Antibody Fv design against a Lactobacillales XRE-family helix-turn-helix domain

The starting design is an antibody Fv set against the helix-turn-helix domain of an XRE-family DNA-binding transcriptional regulator from Lactobacillales. It meets the target mainly through its heavy chain loops and the first loop of the light chain. All structures and effects on binding described here are computed, not measured. Residues are numbered sequentially along each chain, not by an antibody scheme.

Target: MKNKVRGYRTMGGYNQKQLADILEITPQSLSAKENGRRSFNDFEKVLLLDLFKEIEPELTIDKLFFDQEVSKS

Starting design: VH: EVQLVESGGALVQPGRSLRLSCAASGFTSGNPRMHWVRQAPGKGLEWVSGIYNSDSLTGYADSVKGRFTISRDNAKNSLYLQVNSLRAEDTALYYCVKYKVIEGDYTDDLTIEAYWGQGTLVTVSS VL: DIVMTQFPLSLPVTPGEPASISCRSSQSLLNSDGYYYLDWYLQKPGQSPQLLIYLASNRASGVPDRFSGSGSGTDFTLKISRVEAEDVGVYYCMQGRIHLTFGQGTRLEIK

Co-folded model of the target and the binder:
């Protein structure tokens, strides 16, 4: 599942180790989740939303974790 | 190896306050998910509050919102519950709980581990 | 707020016979990671709860294989293939998807 976590992490000044520590996962797992090879669970999604709202107060779960599959015409 | 030890429970009058503490040891690093769960005498388990991997990310059961505050001190590996405006229905054994999600480095397998303390008793009686 | 409903609430069982406990949630327990965040706990008399089954169907370390869990979506079952005297206590289902929420408990008793 595609997501914008890497983008918001970079804007927030976090490297992968720092964000992985916050999520209580390994940097390898975070990398897999940022790349869409593993899925974030609901708890991780809520935590990341709360964290990244400091950058973008109107951020939503859908914007951050929305499946990047967009209908094309 | 993980140990959770609660303290601060007491016999108090309605309307009083207490601060419950949970000392944790044997943890791996990180921002653990921690919870308070209570059990009234002869009754079932009731989740009270949780603090997640951010001190600002907390949750409360409706029955305690506005009266209870969860917090922690990661440097001391300690979890706290400030319990204000106590009522008779708050009488319970209060457990500290760590809920841990473990991911495999090279697989998608997940393990859940849950660690419970022995509880600290709060009795609210006139 | 996810409400957990257990049945039966009281379960007298003859030793050696099977037992089954059901748990229903008000919302799907399927997490975005593809797992059902449904655990089963046993609280023996005078003890803290102990984990039996996690993520619907996985036995925790040290739990005998006579315990098994199954289910999906909103409906979950704990089975004990042959009840033993040491299995006496109160069984709780718990969802871990959004906070923690417990069922009312099922008191398992011999006879």
């Amino acid at each position: 599942m595609k997501n914008k976590v890497r983008g918001y992490r970079t804007m927030g000044g976090y490297n992968q180790k720092q964000l992985a520590d916050i999520l209580e996962i390994t940097p390898q797992s975070l990398s897999a989740k940022e790349n869409g090879r593993r899925s974030f669970n609901d708890f991780e999604k809520v935590l990341l939303l709360d964290l990244f709202k400091e950058i973008e107060p109107e951020l939503t779960i859908d914007k951050l974790f929305f499946d990047q599959e967009v209908s094309k015409s | 190896e993980v140990q959770l030890v609660e303290s601060g429970g007491a016999l108090v009058q309605p309307g009083r306050s207490l601060r419950l503490s949970c000392a944790a040891s044997g943890f791996t690093s990180g921002n653990p998910r921690m919870h308070w769960v209570r059990q009234a005498p002869g009754k079932g388990l009731e989740w009270v509050s949780g603090i997640y991997n951010s001190d600002s990310l907390t949750g409360y059961a409706d029955s305690v919102k506005g009266r209870f505050t969860i917090s922690r001190d990661n440097a001391k590996n300690s979890l706290y519950l400030q319990v204000n405006s106590l009522r008779a229905e708050d009488t319970a054994l209060y457990y500290c709980v760590k809920y841990k999600v473990i991911e495999g480095d090279y697989t998608d397998d997940l393990t859940i581990e849950a660690y419970w303390g022995q509880g600290t008793l709060v009795t609210v009686s006139s | 707020d996810i409400v957990m409903t257990q049945f039966p609430l009281s379960l007298p069982v003859t030793p050696g016979e099977p037992a089954s406990i059901s748990c229903r949630s008000s919302q799907s327990l399927l997490n975005s990671d593809g797992y059902y965040y449904l655990d089963w706990y046993l609280q023996k008399p005078g003890q803290s709860p102990q984990l039996l089954i996690y993520l619907a169907s996985n036995r925790a370390s040290g739990v005998p294989d006579r315990f098994s869990g199954s289910g999906s979506g909103t409906d979950f079952t704990l089975k004990i293939s042959r009840v033993e005297a040491e299995d006496v206590g109160v069984y709780y289902c718990m969802q871990g998807r959004i906070h923690l929420t417990f069922g009312q408990g099922t008191r398992l008793e011999i006879k």

Heavy R33 in CDR-H1 and heavy Y52, N53 and L57 in CDR-H2 cover a hydrophobic patch formed by target I22, F43, V46 and L47. CDR-H3 gathers around target R38, with salt bridges from heavy E103 and D108 and several backbone hydrogen bonds. Light N31, S32 and D33 in CDR-L1 sit where target N41 leads into a helix at D42, and light R97 pairs with that aspartate.

Round 1. Against the target, heavy G30A and heavy N31R in CDR-H1 make for an essentially unchanged binder in the prediction. The old residues only graze the target around D21, I22 and E24. Afterwards the alanine has no steady contact, and the arginine brushes target E24 without forming a salt bridge. Heavy K100 comes to rest on target E24, while heavy D108 loses its salt bridge to target R38. The starting design remains the running best.

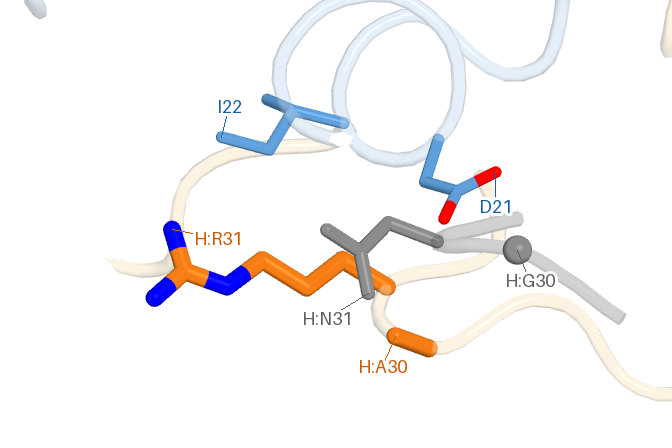
Heavy G30A and N31R near target D21 and I22, with old side chains in gray, new ones in orange and target residues in blue. Here and below, any dashes link polar atoms that lie close in one sampled model; the text counts only contacts that most of the models share.

Round 2. Under heavy Y106H in CDR-H3 and light S32F in CDR-L1, the modelled interface becomes weaker. Heavy Y106 makes only glancing contact with target Q28 and R38, whereas light S32 hydrogen bonds to target D42 and K45. Phenylalanine has no hydroxyl and needs much more room, which may explain the loss. The variant cannot be placed reliably, however, and either replacement could be responsible. Both are dropped.

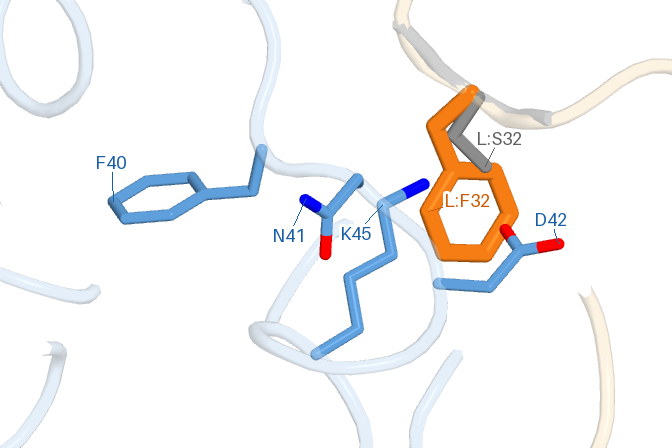
Light S32F laid onto the earlier design's pose, beside target F40, N41, D42 and K45.

Round 3. Heavy R33Y in CDR-H1 and light N31H in CDR-L1 are expected to weaken the complex. Heavy R33 lies against target F43, and light N31 fits against target N41 and D42 with a hydrogen bond to the D42 backbone. Rigid rings may fit these places poorly, but the variant has no dependable pose to show it. Neither is kept.

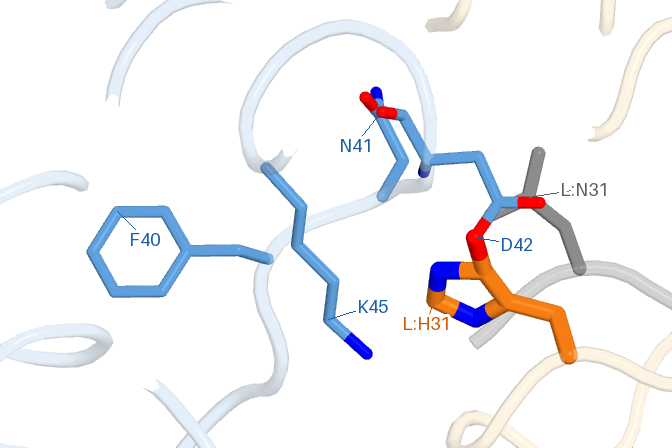
Light N31H beside target F40, N41, D42 and K45.

Round 4. With heavy N53Y in CDR-H2 and light N31S in CDR-L1, the design likely ranks far above the running best as a binder. The tyrosine rests on target I22, giving up the asparagine's hydrogen bond to that backbone and its contacts with target F43 and L47. The serine keeps the bond to the target D42 backbone with less bulk. Heavy L57 now reaches target L51, and light R97 and I98 close onto target D42, although heavy S56 loses its bond to target D50. A ring on the hydrophobic patch and a smaller residue at the helix start may seat the Fv better, but their shares cannot be separated. Both are carried forward.

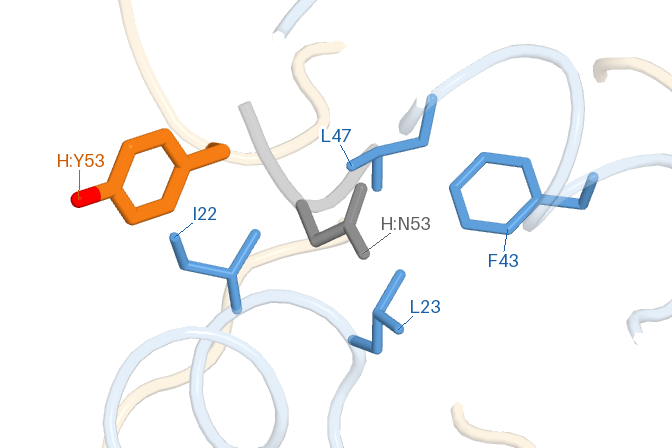
Heavy N53Y with target I22, L23, F43 and L47.

Round 5. Given heavy G104S in CDR-H3, predicted binding rises. Glycine and serine make the same backbone hydrogen bond to target R38. The difference appears next door, where heavy D105 trades its own backbone bond to target R38 for packing on target Q28. Serine allows fewer backbone shapes than glycine, so it may steady the loop in a useful conformation. It joins the running best.

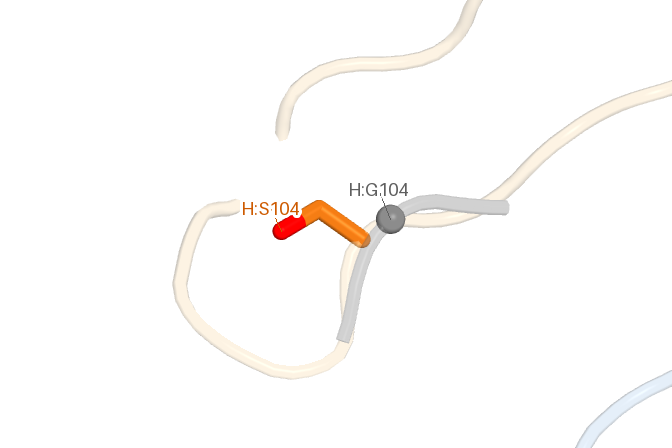
Heavy G104S, with no target residue close enough to be drawn.

Round 6. Computed binding after heavy D105E in CDR-H3 and light S32P in CDR-L1 is far worse than that of the running best. Heavy D105 hydrogen bonds to target T26 and lies against target Q28, a fit that the longer glutamate could disturb. Light S32 bonds to target D42 and K45, using both backbone and side chain, and proline offers neither a backbone NH nor a hydroxyl. With no trustworthy pose, these explanations remain tentative. Both replacements are discarded.

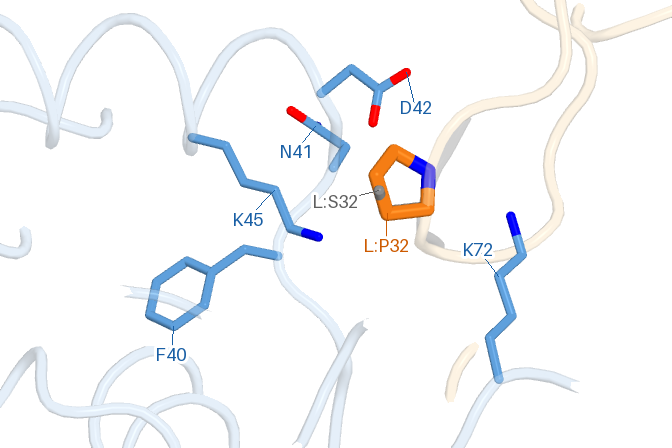
Light S32P laid onto the earlier design's pose, near target N41, D42 and K45.

Round 7. Heavy Y53V in CDR-H2 makes for a much worse predicted binder. Valine still touches target I22, as tyrosine does, so the contacts do not explain the drop. Hydrophobic character alone seems insufficient here, and the reach and broad face of the ring may be what counts. The tyrosine stays.

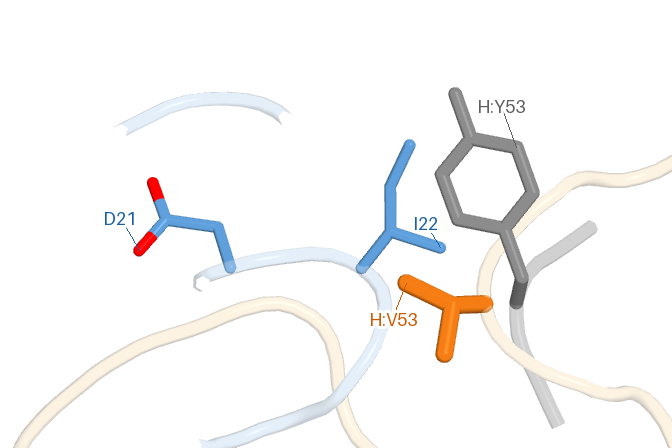
Heavy Y53V next to target D21 and I22.

Round 8. Under heavy K100R in CDR-H3 and light H99T in CDR-L3, the interface is predicted to become stronger. Neither old residue has a steady target contact, and nor does the threonine. The arginine just reaches target E24, whose charge suits it, and heavy Y53 extends its packing to target L47. The gain may be indirect, and it cannot be assigned to either replacement. Both are kept.

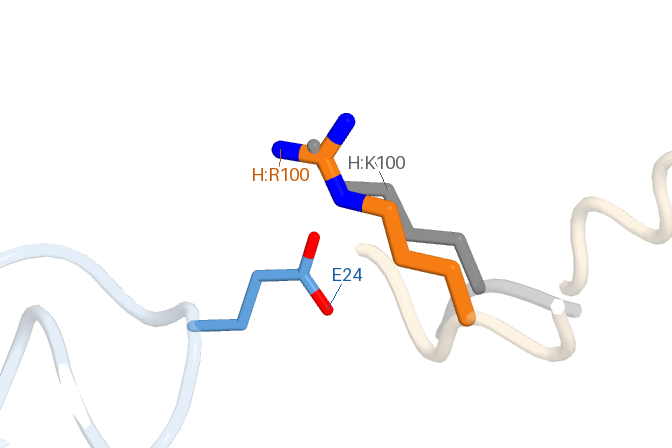
Heavy K100R near target E24.

Round 9. Light D33S in CDR-L1 is expected to weaken the complex greatly. The aspartate's one steady contact is with target N41, and with serine no reliable pose emerges. That contact seems too modest to account for such a loss, so the aspartate may also help shape the loop that presents light S31 and S32. Light D33 is retained.

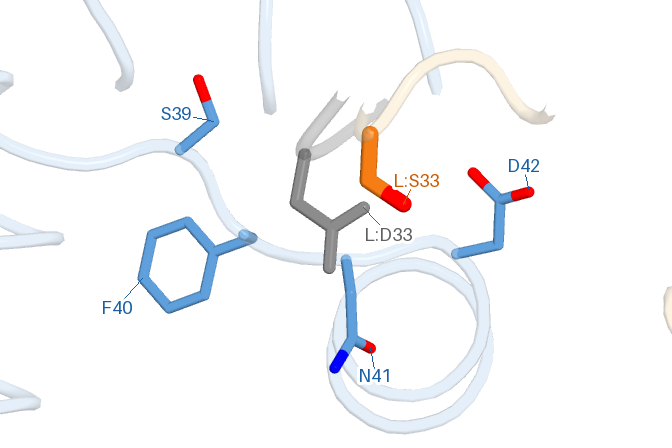
Light D33S near target S39, F40, N41 and D42.

Round 10. With heavy S56M and heavy L57V in CDR-H2, the design likely ranks alongside the running best as a binder. Methionine settles on target D50 and L51, where serine only skims D50. The shorter valine loses the leucine's contacts with target V46, L47 and D50, and packing on target L47 passes from heavy Y53 to heavy Y52. Gains and losses along this helix may simply cancel. The running best is unchanged.

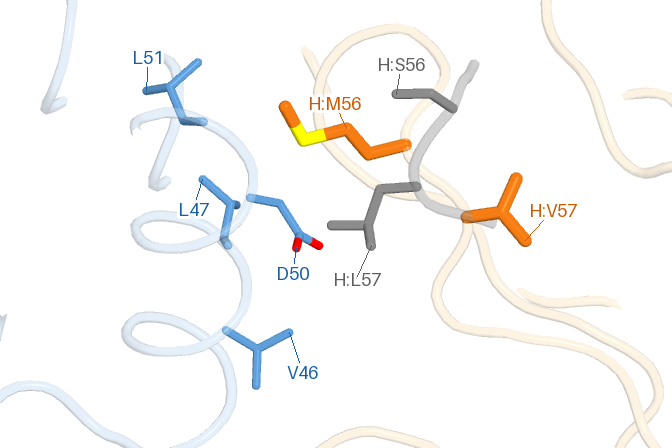
Heavy S56M and L57V along target V46, L47, D50 and L51.

Round 11. Given heavy T28N in CDR-H1 and heavy E103W in CDR-H3, modelled binding drops. Heavy position 28 has no steady contact in either form. Heavy E103 forms salt bridges with target K33 and R38 and a hydrogen bond with target S29, despite the like charge of target E44 nearby. Tryptophan merely leans on target R38. Heavy S104 and T107 also lose their backbone bonds to that arginine, and heavy D105 its packing on target T26, while light D33 gains contact with target S39. The loss of this polar network is the likelier cause, though it is not tested alone. Neither replacement is kept.

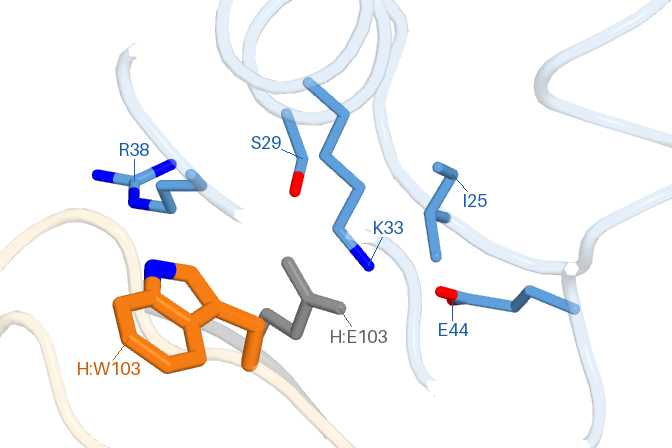
Heavy E103W among target S29, K33, R38 and E44.

Round 12. Predicted binding after heavy S54G in CDR-H2 and light D33Q in CDR-L1 is far worse than that of the running best. Glycine gives up a faint contact with target D50. Glutamine keeps the packing on target N41 and adds a hydrogen bond to the target S39 backbone. Heavy R33 and R100 gain polar contacts around target L23 and E24, but heavy E103 loses target S29 and R38, and light S31 loses its bond to target D42. The Fv seems to shift away from established anchors. This agrees with round 9 in favoring aspartate at light 33, although the glycine may contribute. Both are dropped.

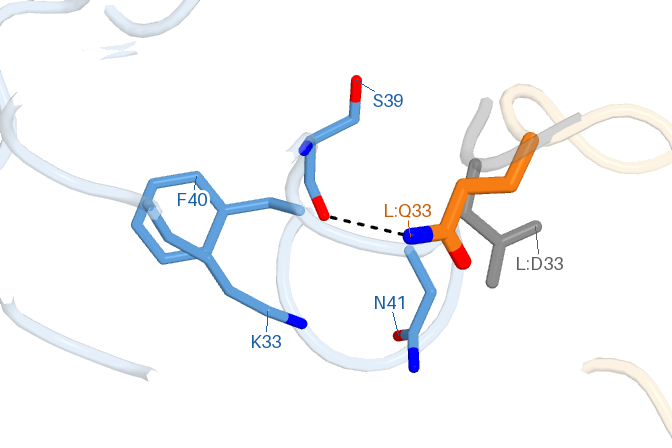
Light D33Q with target K33, S39, F40 and N41.

Round 13. Heavy L57S in CDR-H2 and light R97L in CDR-L3 make for a better binder in the prediction. Serine gives up the leucine's packing on target V46 and L47 but hydrogen bonds to target D50, a good partner for a hydroxyl. Light L97 only brushes target D42 and F43, so the arginine's salt bridge to D42 is gone. Heavy Y53 spreads onto target L51, perhaps using room freed by the smaller serine. Neither replacement is isolated, and both are carried forward.

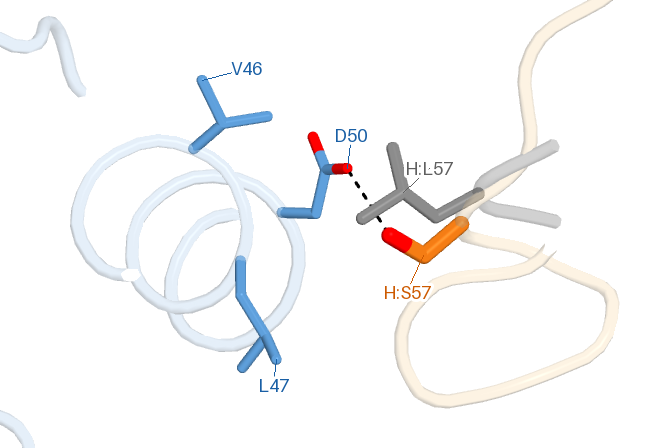
Heavy L57S beside target V46, L47 and D50.

Round 14. Under heavy T107H in CDR-H3 and light L30M in CDR-L1, the computed interface becomes neither stronger nor weaker. Heavy 107 bonds to target R38 through its backbone, which histidine does as well as threonine. Leucine and methionine at light 30 both just skirt target D42. The running best stands.

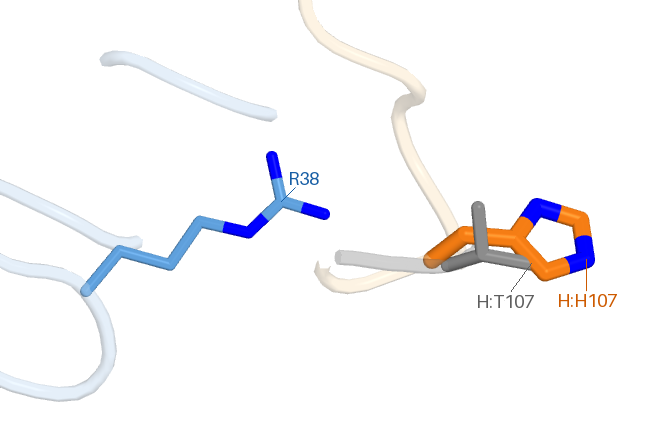
Heavy T107H near target R38.

Round 15. Heavy P32A in CDR-H1 is expected to leave the complex about as strong as before. Both residues lie against target E24, and alanine, which has the NH that proline lacks, adds a backbone hydrogen bond to it. The bond may be offset by a looser loop. Proline stays.

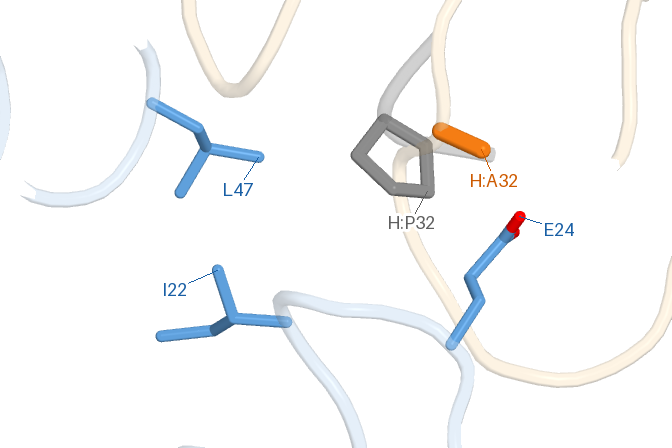
Heavy P32A with target I22, E24 and L47.

Round 16. With heavy S56T in CDR-H2 and heavy T107E in CDR-H3, the design likely ranks level with the running best as a binder. Threonine loses the serine's slight touch on target E54. Glutamate keeps the backbone bond to target R38 without adding a salt bridge, and heavy D105 regains its backbone bond there. As in round 14, the side chain at heavy 107 seems to matter little. Neither replacement is adopted.

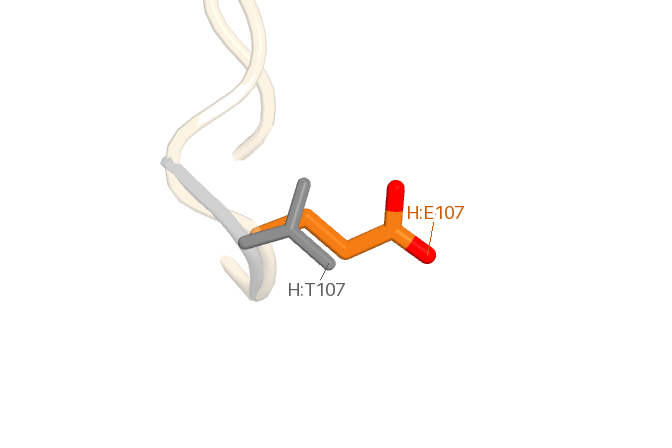
Heavy T107E, with no target residue near enough to be drawn.

Round 17. Given heavy Y53N and light S31N, which restore the starting residues, predicted binding drops steeply. Heavy Y53 spans target I22, L47 and L51, whereas asparagine touches only L47. Light N31 keeps the bond to the target D42 backbone and presses on target N41 and D42, but light S32 loses its packing on target K45 and light Y37 its hydrogen bond to target N41. This supports the pair from round 4, again without dividing the credit. Heavy Y53 and light S31 remain.

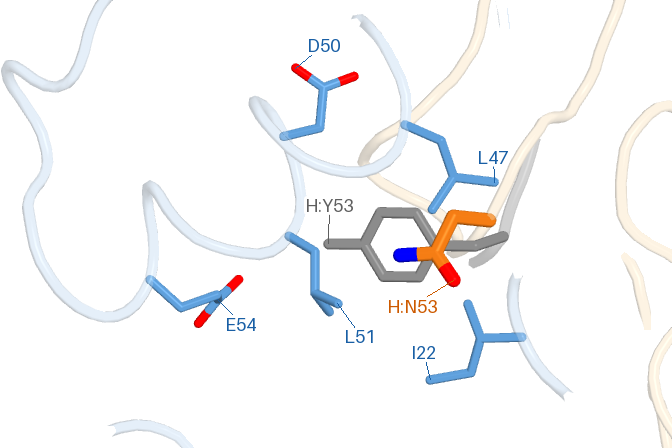
Heavy Y53N with target I22, L47, D50, L51 and E54.

The best design overall is the one from round 13. It carries heavy N53Y, L57S, K100R and G104S with light N31S, R97L and H99T. It is predicted to bind far better than the starting design, and its interface is modelled with confidence.

Final design: VH: EVQLVESGGALVQPGRSLRLSCAASGFTSGNPRMHWVRQAPGKGLEWVSGIYYSDSSTGYADSVKGRFTISRDNAKNSLYLQVNSLRAEDTALYYCVKYRVIESDYTDDLTIEAYWGQGTLVTVSS VL: DIVMTQFPLSLPVTPGEPASISCRSSQSLLSSDGYYYLDWYLQKPGQSPQLLIYLASNRASGVPDRFSGSGSGTDFTLKISRVEAEDVGVYYCMQGLITLTFGQGTRLEIK

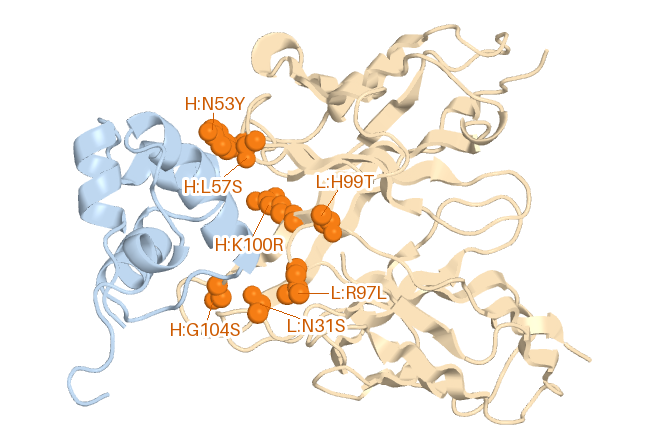
The whole final complex, with the target in pale blue, the binder in pale orange and the side chains that differ from the start as orange spheres.

On the target's hydrophobic patch, the predictions favor a large aromatic side chain at heavy 53 lying across target I22, L47 and L51, with heavy R33, heavy Y52 and light I98 around target F43. Valine at heavy 53 is strongly disfavored. At the patch's polar edge, the best design uses a small hydroxyl at heavy 57 to bond to target D50.

Around target S29, K33 and R38, they favor an acid at heavy 103 over a bulky aromatic, and serine over glycine at heavy 104. Heavy S104 and T107 hold target R38 through their backbones, and heavy D105 meets target T26 and Q28. Heavy K98 pairs with target E24.

At target N41, D42 and K45, they favor short polar residues: serine at light 31 and 32 and aspartate at light 33, supported by light Y37. Replacing that aspartate is best avoided, as are rings at light 31 or 32, though those appear only in paired replacements. The salt bridge from light 97 to target D42 seems dispensable, and the replacements tried at heavy 30, 31, 32, 56 and 107 and light 30 bring no predicted gain.